Target, antibiotic biosynthesis monooxygenase from Pseudomonas: MLINAVSTLEIEIAEGNVSALRCCVANYISRFEKLPGCLAYGLTNSALHSNLWLLSGYWENKEAMRAHFIASEFNALIWMIGRRSLGVRFASYFPHTGGEA

Starting nanobody (numbered sequentially along the chain): EVQLVESGGGLVQPGRSLTLSCAASGFTFDGYFSGWYRQAPGKQRELVAAILLENTNYADSVKGRFTISRDNAKNSIYLQMNSLRPEDTALYYCARSGDRGDGGFGYVWGQGTQVTVSS

Co-folded model of the target and the binder:
Amino acid sequence: MLINAVSTLEIEIAEGNVSALRCCVANYISRFEKLPGCLAYGLTNSALHSNLWLLSGYWENKEAMRAHFIASEFNALIWMIGRRSLGVRFASYFPHTGGEA
Amino acid sequence: EVQLVESGGGLVQPGRSLTLSCAASGFTFDGYFSGWYRQAPGKQRELVAAILLENTNYADSVKGRFTISRDNAKNSIYLQMNSLRPEDTALYYCARSGDRGDGGFGYVWGQGTQVTVSS
Repeated sequence: MLINAVSTLEIEIAEGNVSALRCCVANYISRFEKLPGCLAYGLTNSALHSNLWLLSGYWENKEAMRAHFIASEFNALIWMIGRRSLGVRFASYFPHTGGEA
Repeated sequence: EVQLVESGGGLVQPGRSLTLSCAASGFTFDGYFSGWYRQAPGKQRELVAAILLENTNYADSVKGRFTISRDNAKNSIYLQMNSLRPEDTALYYCARSGDRGDGGFGYVWGQGTQVTVSS
């Protein structure tokens, strides 16, 4: 198992509806983790700031990750979270290639 | 200093089109959930259209009539509004979520641009 791309969504959640939103996101995660090229997909939160969530995907390659980003279900998730959150920031990461740098 | 500046609002007749523009300074739209919101008199502010990466989304009331886009070279987002209706009358705001540039996390808002659709 080799991770060649990581996607993150940092999400700041307003107090009060954390449990309901977590349940909705969990349904998307269970589908996304089965996507072609997806090695893992999970939701974590900051140890110090429970209203700051990190939604992470781990991918075999960039192509699988990119296909996910343009898919209608990812688009639906973004709309749902964006409407119900204080902020959303996307980032992607690739393996450290010290020899190639 | 982080700023968003909207333009392109005005008075138009039903069925006509307008293009709203939003220019950012001090930060970028790329990688952040961004969009257009509107607030009609006596109503709550509502999200009309949003963009993150290549994903665009719309409120049901504007699907098929409005199109959001982003130009990273100009650090701007746009809202093309076609087939305008009186119910689209509102103050339109541009917003970007995420890092505000002041150390906080949340939305940065523009001042708004008025769109009035009247026969």

The structures and binding changes described here were predicted by computation, not observed in experiments.

## Candidate 1: F33→I

The CDR1 mutation F33→I ranked far worse than the starting design, which remained the reference. The binder's F33 had rested against target I78, G82 and V88, with a backbone-to-backbone hydrogen bond to V88. With isoleucine, the nanobody could not be placed reliably, suggesting that a smaller, branched side chain was a poor substitute for the flat ring despite being hydrophobic.

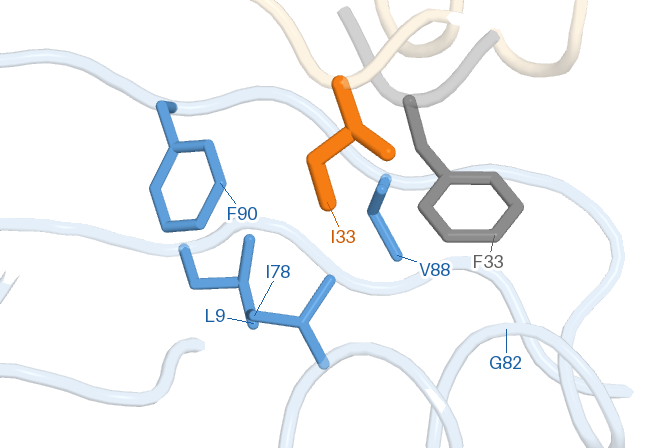
F33→I, with the old side chain in gray, the new one in orange and target L9, I78, G82, V88 and F90 in blue. In every panel, a dashed line is a polar contact in that particular model; the text goes by what most predictions agree on, which may be fewer bonds.

## Candidate 2: G31→N + N55→F

G31→N + N55→F was predicted to diminish binding greatly and was dropped. In the reference, G31 in CDR1 paired its backbone with that of target F90, while N55 in CDR2 hydrogen-bonded to the backbone of target F69 and lay against N75. No dependable complex emerged for the candidate. Phenylalanine cannot make asparagine's side-chain hydrogen bonds, and asparagine allows fewer backbone shapes than glycine, so either mutation could have been responsible.

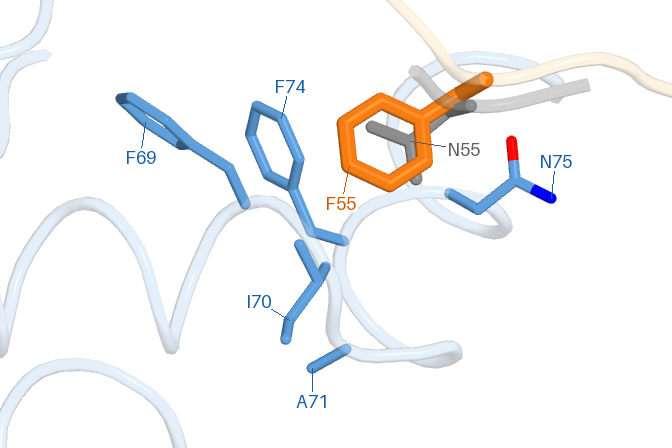
N55→F with target F69, I70, A71, F74 and N75.

## Candidate 3: D102→G + G103→R

With D102→G + G103→R in CDR3, predicted binding was improved, and this candidate became the reference. Neither old residue had held a lasting contact. Both new ones grazed target H49 and L52, and G102 also brushed target E10. The firmer gains lay nearby: binder R100 formed a salt bridge with target E12, and binder F105 settled against target E10 and I11. Removing an acid and adding a base plausibly suited this glutamate-bearing strand, although the two mutations were not separated.

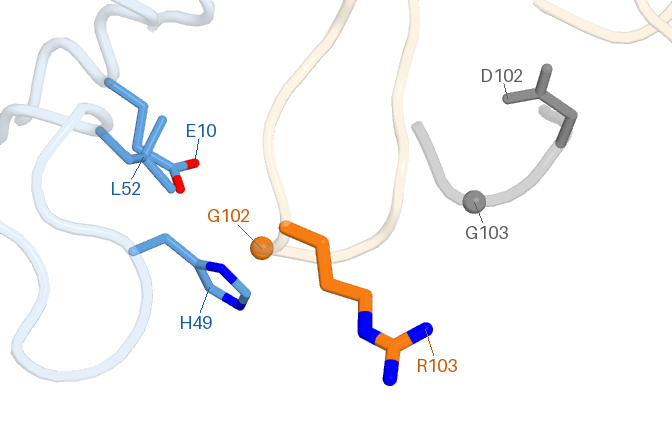
D102→G + G103→R with target E10, H49 and L52, the old binder overlaid on the new pose.

## Candidate 4: G104→F + Y107→L

The CDR3 pair G104→F + Y107→L ranked better and was carried forward. Where glycine had only skimmed the surface, binder F104 lay against target E10, E12, L52 and the stretch from L86 to R89, and its backbone hydrogen-bonded to E12. Binder L107 lost the tyrosine's hydrogen bond to the backbone of target G82 and kept only a light touch on L86.

Binder R103 took over the salt bridge to target E12 from R100, and binder F105 left target E10 and I11. The new ring's broad coverage of the strands probably outweighed the losses, but this candidate alone could not assign the credit.

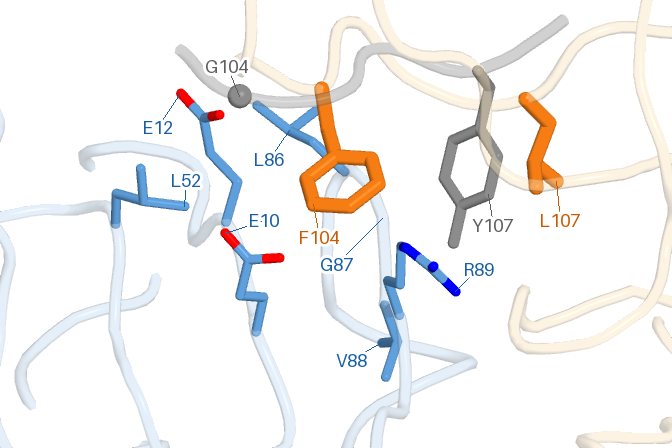
G104→F + Y107→L with target E10, E12, L52, L86, G87, V88 and R89.

## Candidate 5: S97→G

S97→G in CDR3 was predicted to boost binding and joined the reference. Serine had sat against target G87 and hydrogen-bonded to the backbone of V88, whereas glycine hardly reached L86 and G87. The backbone of binder G102 gained a hydrogen bond to target R89, but binder L52 lost contact with target F90, and binder G106 lost its backbone bond to target L86. These contacts did not readily explain the gain; glycine may have let the loop settle with less strain.

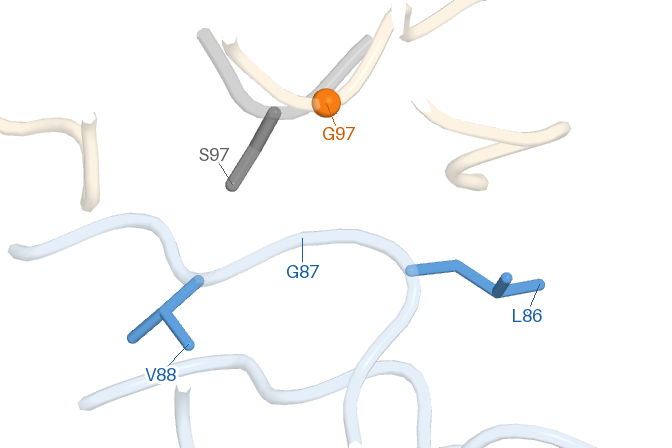
S97→G with target L86, G87 and V88.

## Candidate 6: G106→I

G106→I in CDR3 was inferior by the score and was not kept. Like glycine, isoleucine only brushed target L86, so its bulk added no real packing. Meanwhile, binder G102 lost its hydrogen bond to target R89, and binder R103 and F104 came away from target H49 and L86, respectively. A stiffer, branched residue may have disturbed how the loop presented its neighbors.

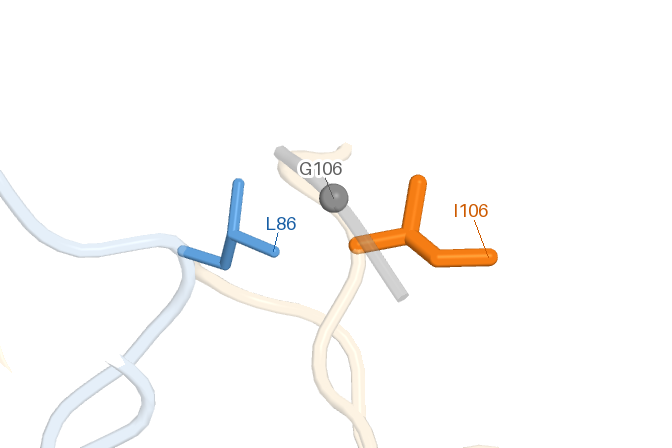
G106→I with target L86.

## Candidate 7: F104→N

Predicted binding was reduced by F104→N, and the reference stood. The phenylalanine had covered target E12 and L86 through R89, but asparagine held no lasting contact. Binder D99 lost its salt bridge to target R89, and binder G102 its hydrogen bond to the same residue. A new salt bridge from binder R100 to target E10 did not compensate. This single mutation supported a role for the large ring in seating CDR3.

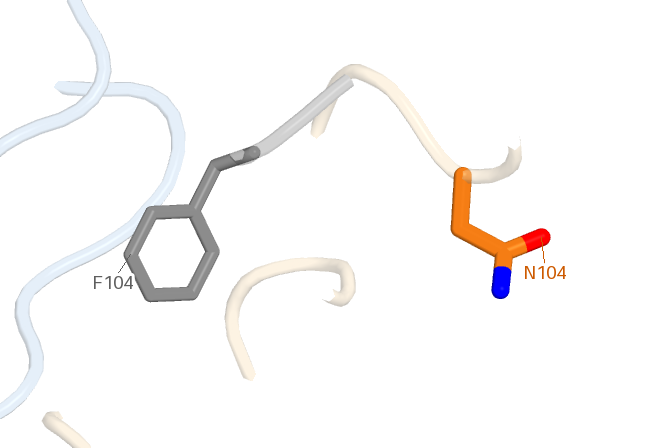
F104→N, with the old binder overlaid on the new pose and no target residue near enough to draw.

## Candidate 8: N55→H + T56→L

N55→H + T56→L in CDR2 ranked worse and was set aside. Histidine preserved the hydrogen bonds to target N75 and the F69 backbone and added contact with I78, while binder position 56 stayed at the fringe of target N75. Elsewhere, binder Y32, N57 and G106 gained hydrogen bonds, but binder R103 lost its salt bridge to target E12 and G102 its bond to target R89. The local contacts did not explain the decline, which may have reflected those CDR3 losses.

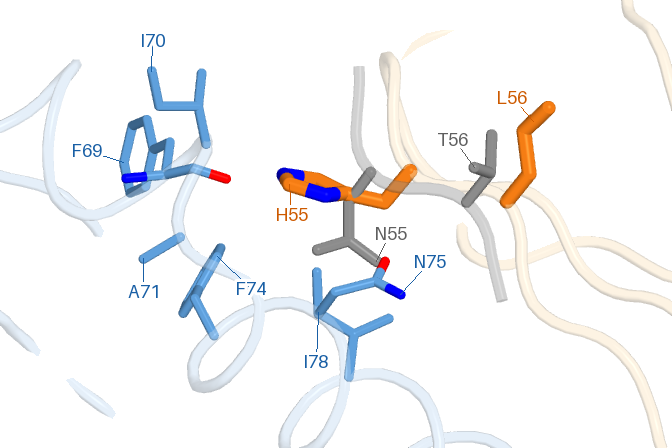
N55→H + T56→L with target F69, I70, A71, F74, N75 and I78.

## Candidate 9: F33→E

F33→E sharply reduced predicted binding, so F33 stayed. The ring's fit against target I78, G82 and V88 gave way to a complex too uncertain to interpret. Burying a carboxylate on a nonpolar patch is costly, but since isoleucine had also fared badly, loss of the ring was the likelier common cause.

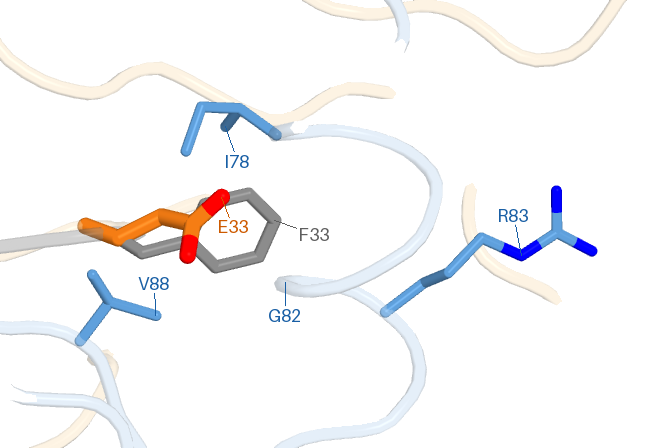
F33→E overlaid on the earlier design's pose, with target I78, G82, R83 and V88.

## Candidate 10: G31→N + Y32→A

The CDR1 pair G31→N + Y32→A was far inferior by the score and was discarded. Binder N31 leaned on target F90 without glycine's backbone hydrogen bond, and A32 gave up the tyrosine's contact with target R89. The nanobody shifted, gaining contacts with target G82 and I70 but losing hydrogen bonds to N75 and the salt bridge to R89. Both CDR1 residues may have helped align the binder along the target strand; their effects could not be separated.

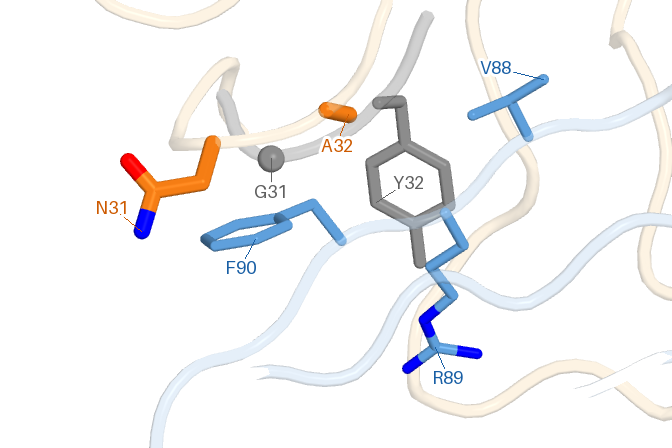
G31→N + Y32→A with target V88, R89 and F90.

## Candidate 11: F33→I + F104→N

Combining F33→I + F104→N ranked far worse, leaving the reference in place. The binder lost both the ring against target I78, G82 and V88 and the ring across target E12 and L86 through R89, and no reliable placement was found. This agreed with the cost of each mutation alone.

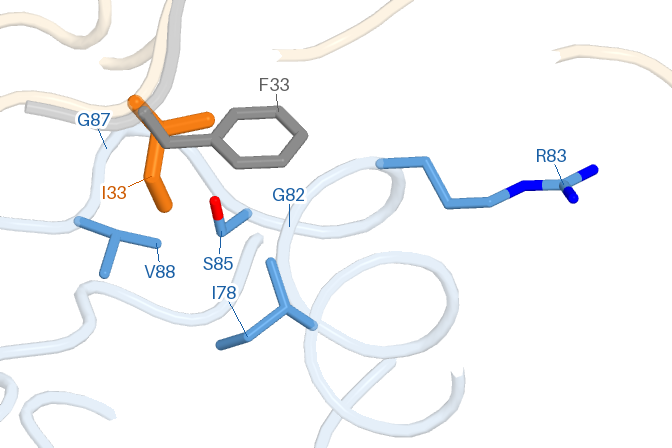
F33→I overlaid on the earlier design's pose, with target I78, G82, R83, S85, G87 and V88.

## Candidate 12: F104→E

F104→E was predicted to diminish binding and was not adopted. Glutamate retained none of the phenylalanine's contacts, and the links from binder R103 to target E12 and from binder G102 to target R89 disappeared. Binder F105 moved against target E12 without making up the difference. Repulsion from E12 may have contributed, though the result with neutral asparagine pointed mainly to lost packing.

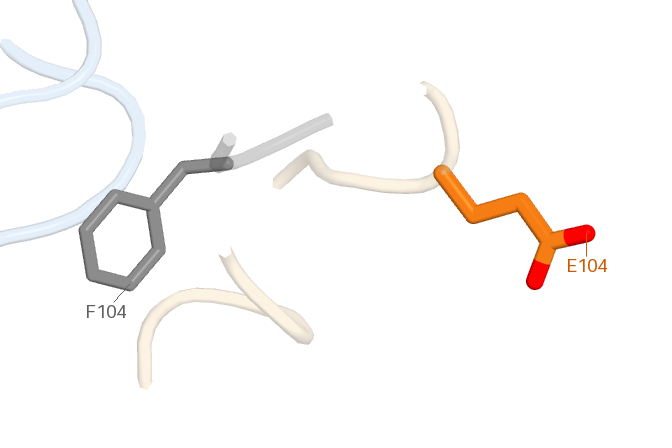
F104→E, with the old binder overlaid on the new pose and no target residue near enough to draw.

## Candidate 13: R100→P + F104→G

R100→P + F104→G in CDR3 ranked worse, and neither mutation was retained. Unlike the arginine, binder P100 lay against target E10, I11 and G87 through R89, while G104 made no stable contact. Proline thus covered part of the ring's former site, but the salt bridges from binder D99 and R103 to target R89 and E12 were lost. Packing from another loop position apparently could not replace the arrangement around F104.

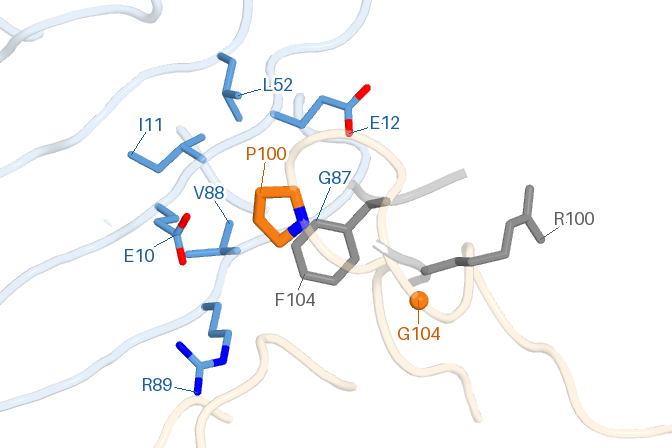
R100→P + F104→G with target E10, I11, E12, L52, G87, V88 and R89, the old binder overlaid on the new pose.

## Candidate 14: L52→V

With L52→V in the binder's CDR2, predicted binding was greatly reduced, so leucine was kept. It had rested against target I78, and the valine candidate yielded no trustworthy complex. Valine is shorter and branches closer to the backbone, so it may have failed to reach the helix or altered the shape of CDR2.

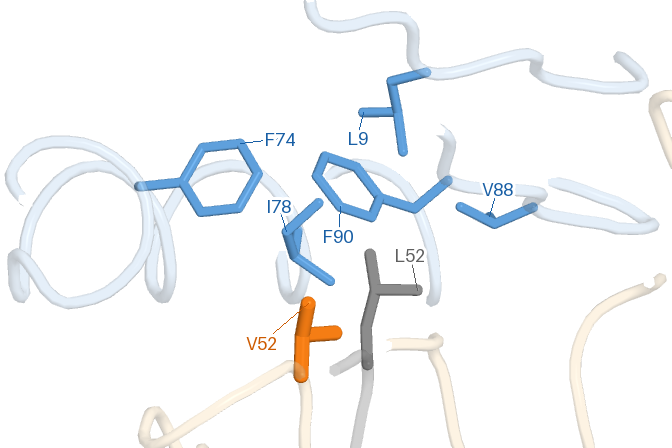
Binder L52→V with target L9, F74, I78, V88 and F90.

## Candidate 15: G98→H

G98→H in CDR3 left predicted binding essentially unchanged, and the reference was retained. Glycine and histidine both merely grazed target L86, and no other contacts changed. The position seemed to have room for histidine while offering it little to grip.

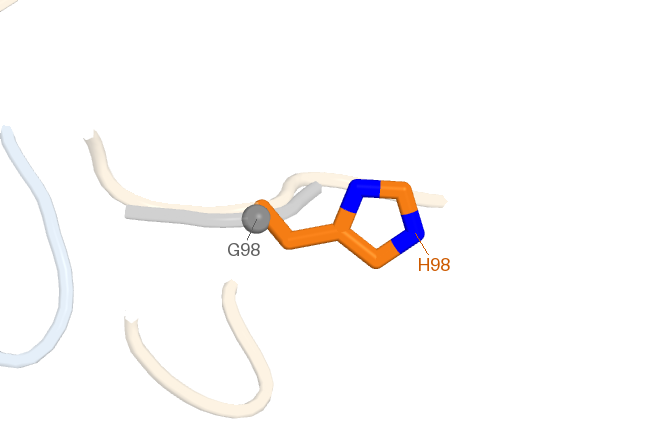
G98→H, with no target residue near enough to draw.

## Candidate 16: E54→L + F104→P

E54→L + F104→P ranked far worse and was dropped. In CDR2, position 54 lost only a faint contact with target I70. In CDR3, proline scarcely reached target E12, and the binder's salt bridges to E12 and R89 vanished. Proline lacks both an aromatic ring and a backbone NH, which could explain the missing packing and hydrogen bond, although E54→L may have added to the damage.

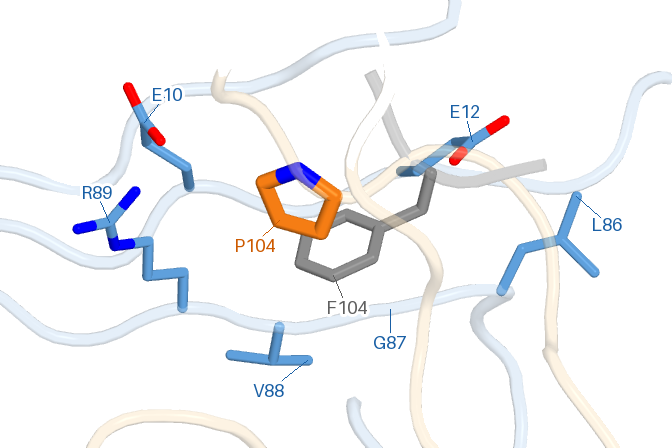
F104→P with target E10, E12, L86, G87, V88 and R89.

## Candidate 17: G102→S + F105→R

G102→S + F105→R in CDR3 was inferior by the score and was not carried forward. The backbone hydrogen bond from binder G102 to target R89 was lost, as was the light touch of binder F105 on target L86. Neither replacement engaged the target, though binder Y32 gained a hydrogen bond to R89. Serine may have disfavored a turn open to glycine, but an effect of the arginine could not be excluded.

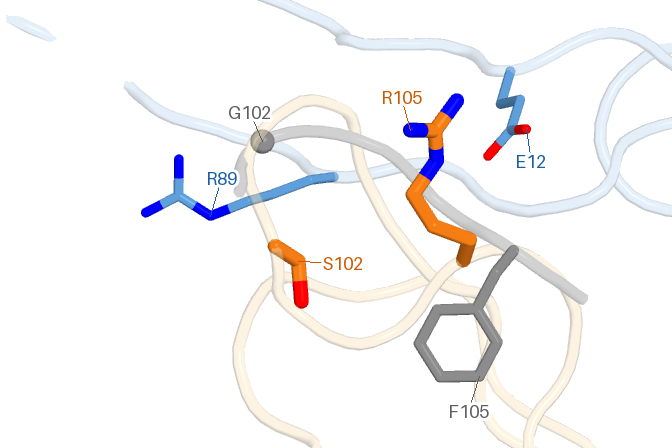
G102→S + F105→R with target E12 and R89.

## The resulting design

The best design overall was candidate 5, carrying S97→G + D102→G + G103→R + G104→F + Y107→L, all in CDR3. It ranked far better than the start, and its interface was predicted with confidence.

Its sequence: EVQLVESGGGLVQPGRSLTLSCAASGFTFDGYFSGWYRQAPGKQRELVAAILLENTNYADSVKGRFTISRDNAKNSIYLQMNSLRPEDTALYYCARGGDRGGRFFGLVWGQGTQVTVSS

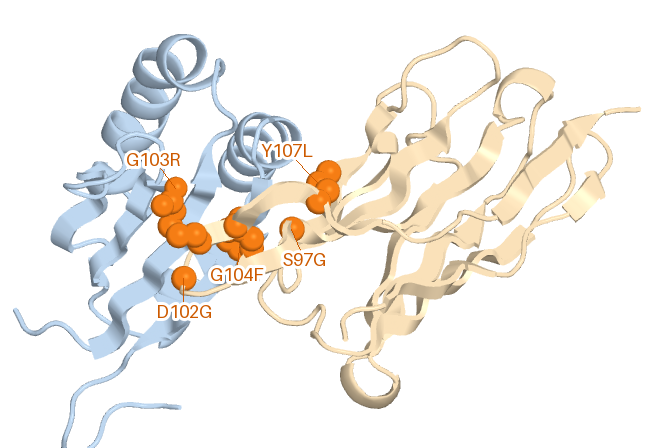
The whole final complex, with the target in pale blue, the binder in pale orange and side chains that differ from the start as orange spheres.

## What the predictions favored

The predictions favored two aromatic anchors on the binder: F33 against target I78, G82 and V88, and F104 across target E12 and L86 through R89. They also strongly preferred leucine to valine at binder position 52, beside target I78. Around this core, binder G31 and F33 paired with the backbone of target F90 and V88, and binder Y32 lay against target R89. The polar binder residues N55 and N57 hydrogen-bonded around target N75. Binder L47 and A50 covered target W79, and binder L53 met target F90, though these three and N57 were never varied.

In CDR3, the favored design matched the target's charges, with binder R103 opposite target E12 and binder D99 opposite target R89. It had glycine at binder positions 97, 102 and 106, probably to let the loop fit the surface.

The predictions argued against replacing either anchor with a smaller or polar side chain, shortening binder L52, or putting a branched residue at binder position 106. Changes to the binder pairs G31 and Y32, N55 and T56, and G102 and F105 were also disfavored, though no member was tested alone. New contacts elsewhere did not make up for losing an anchor.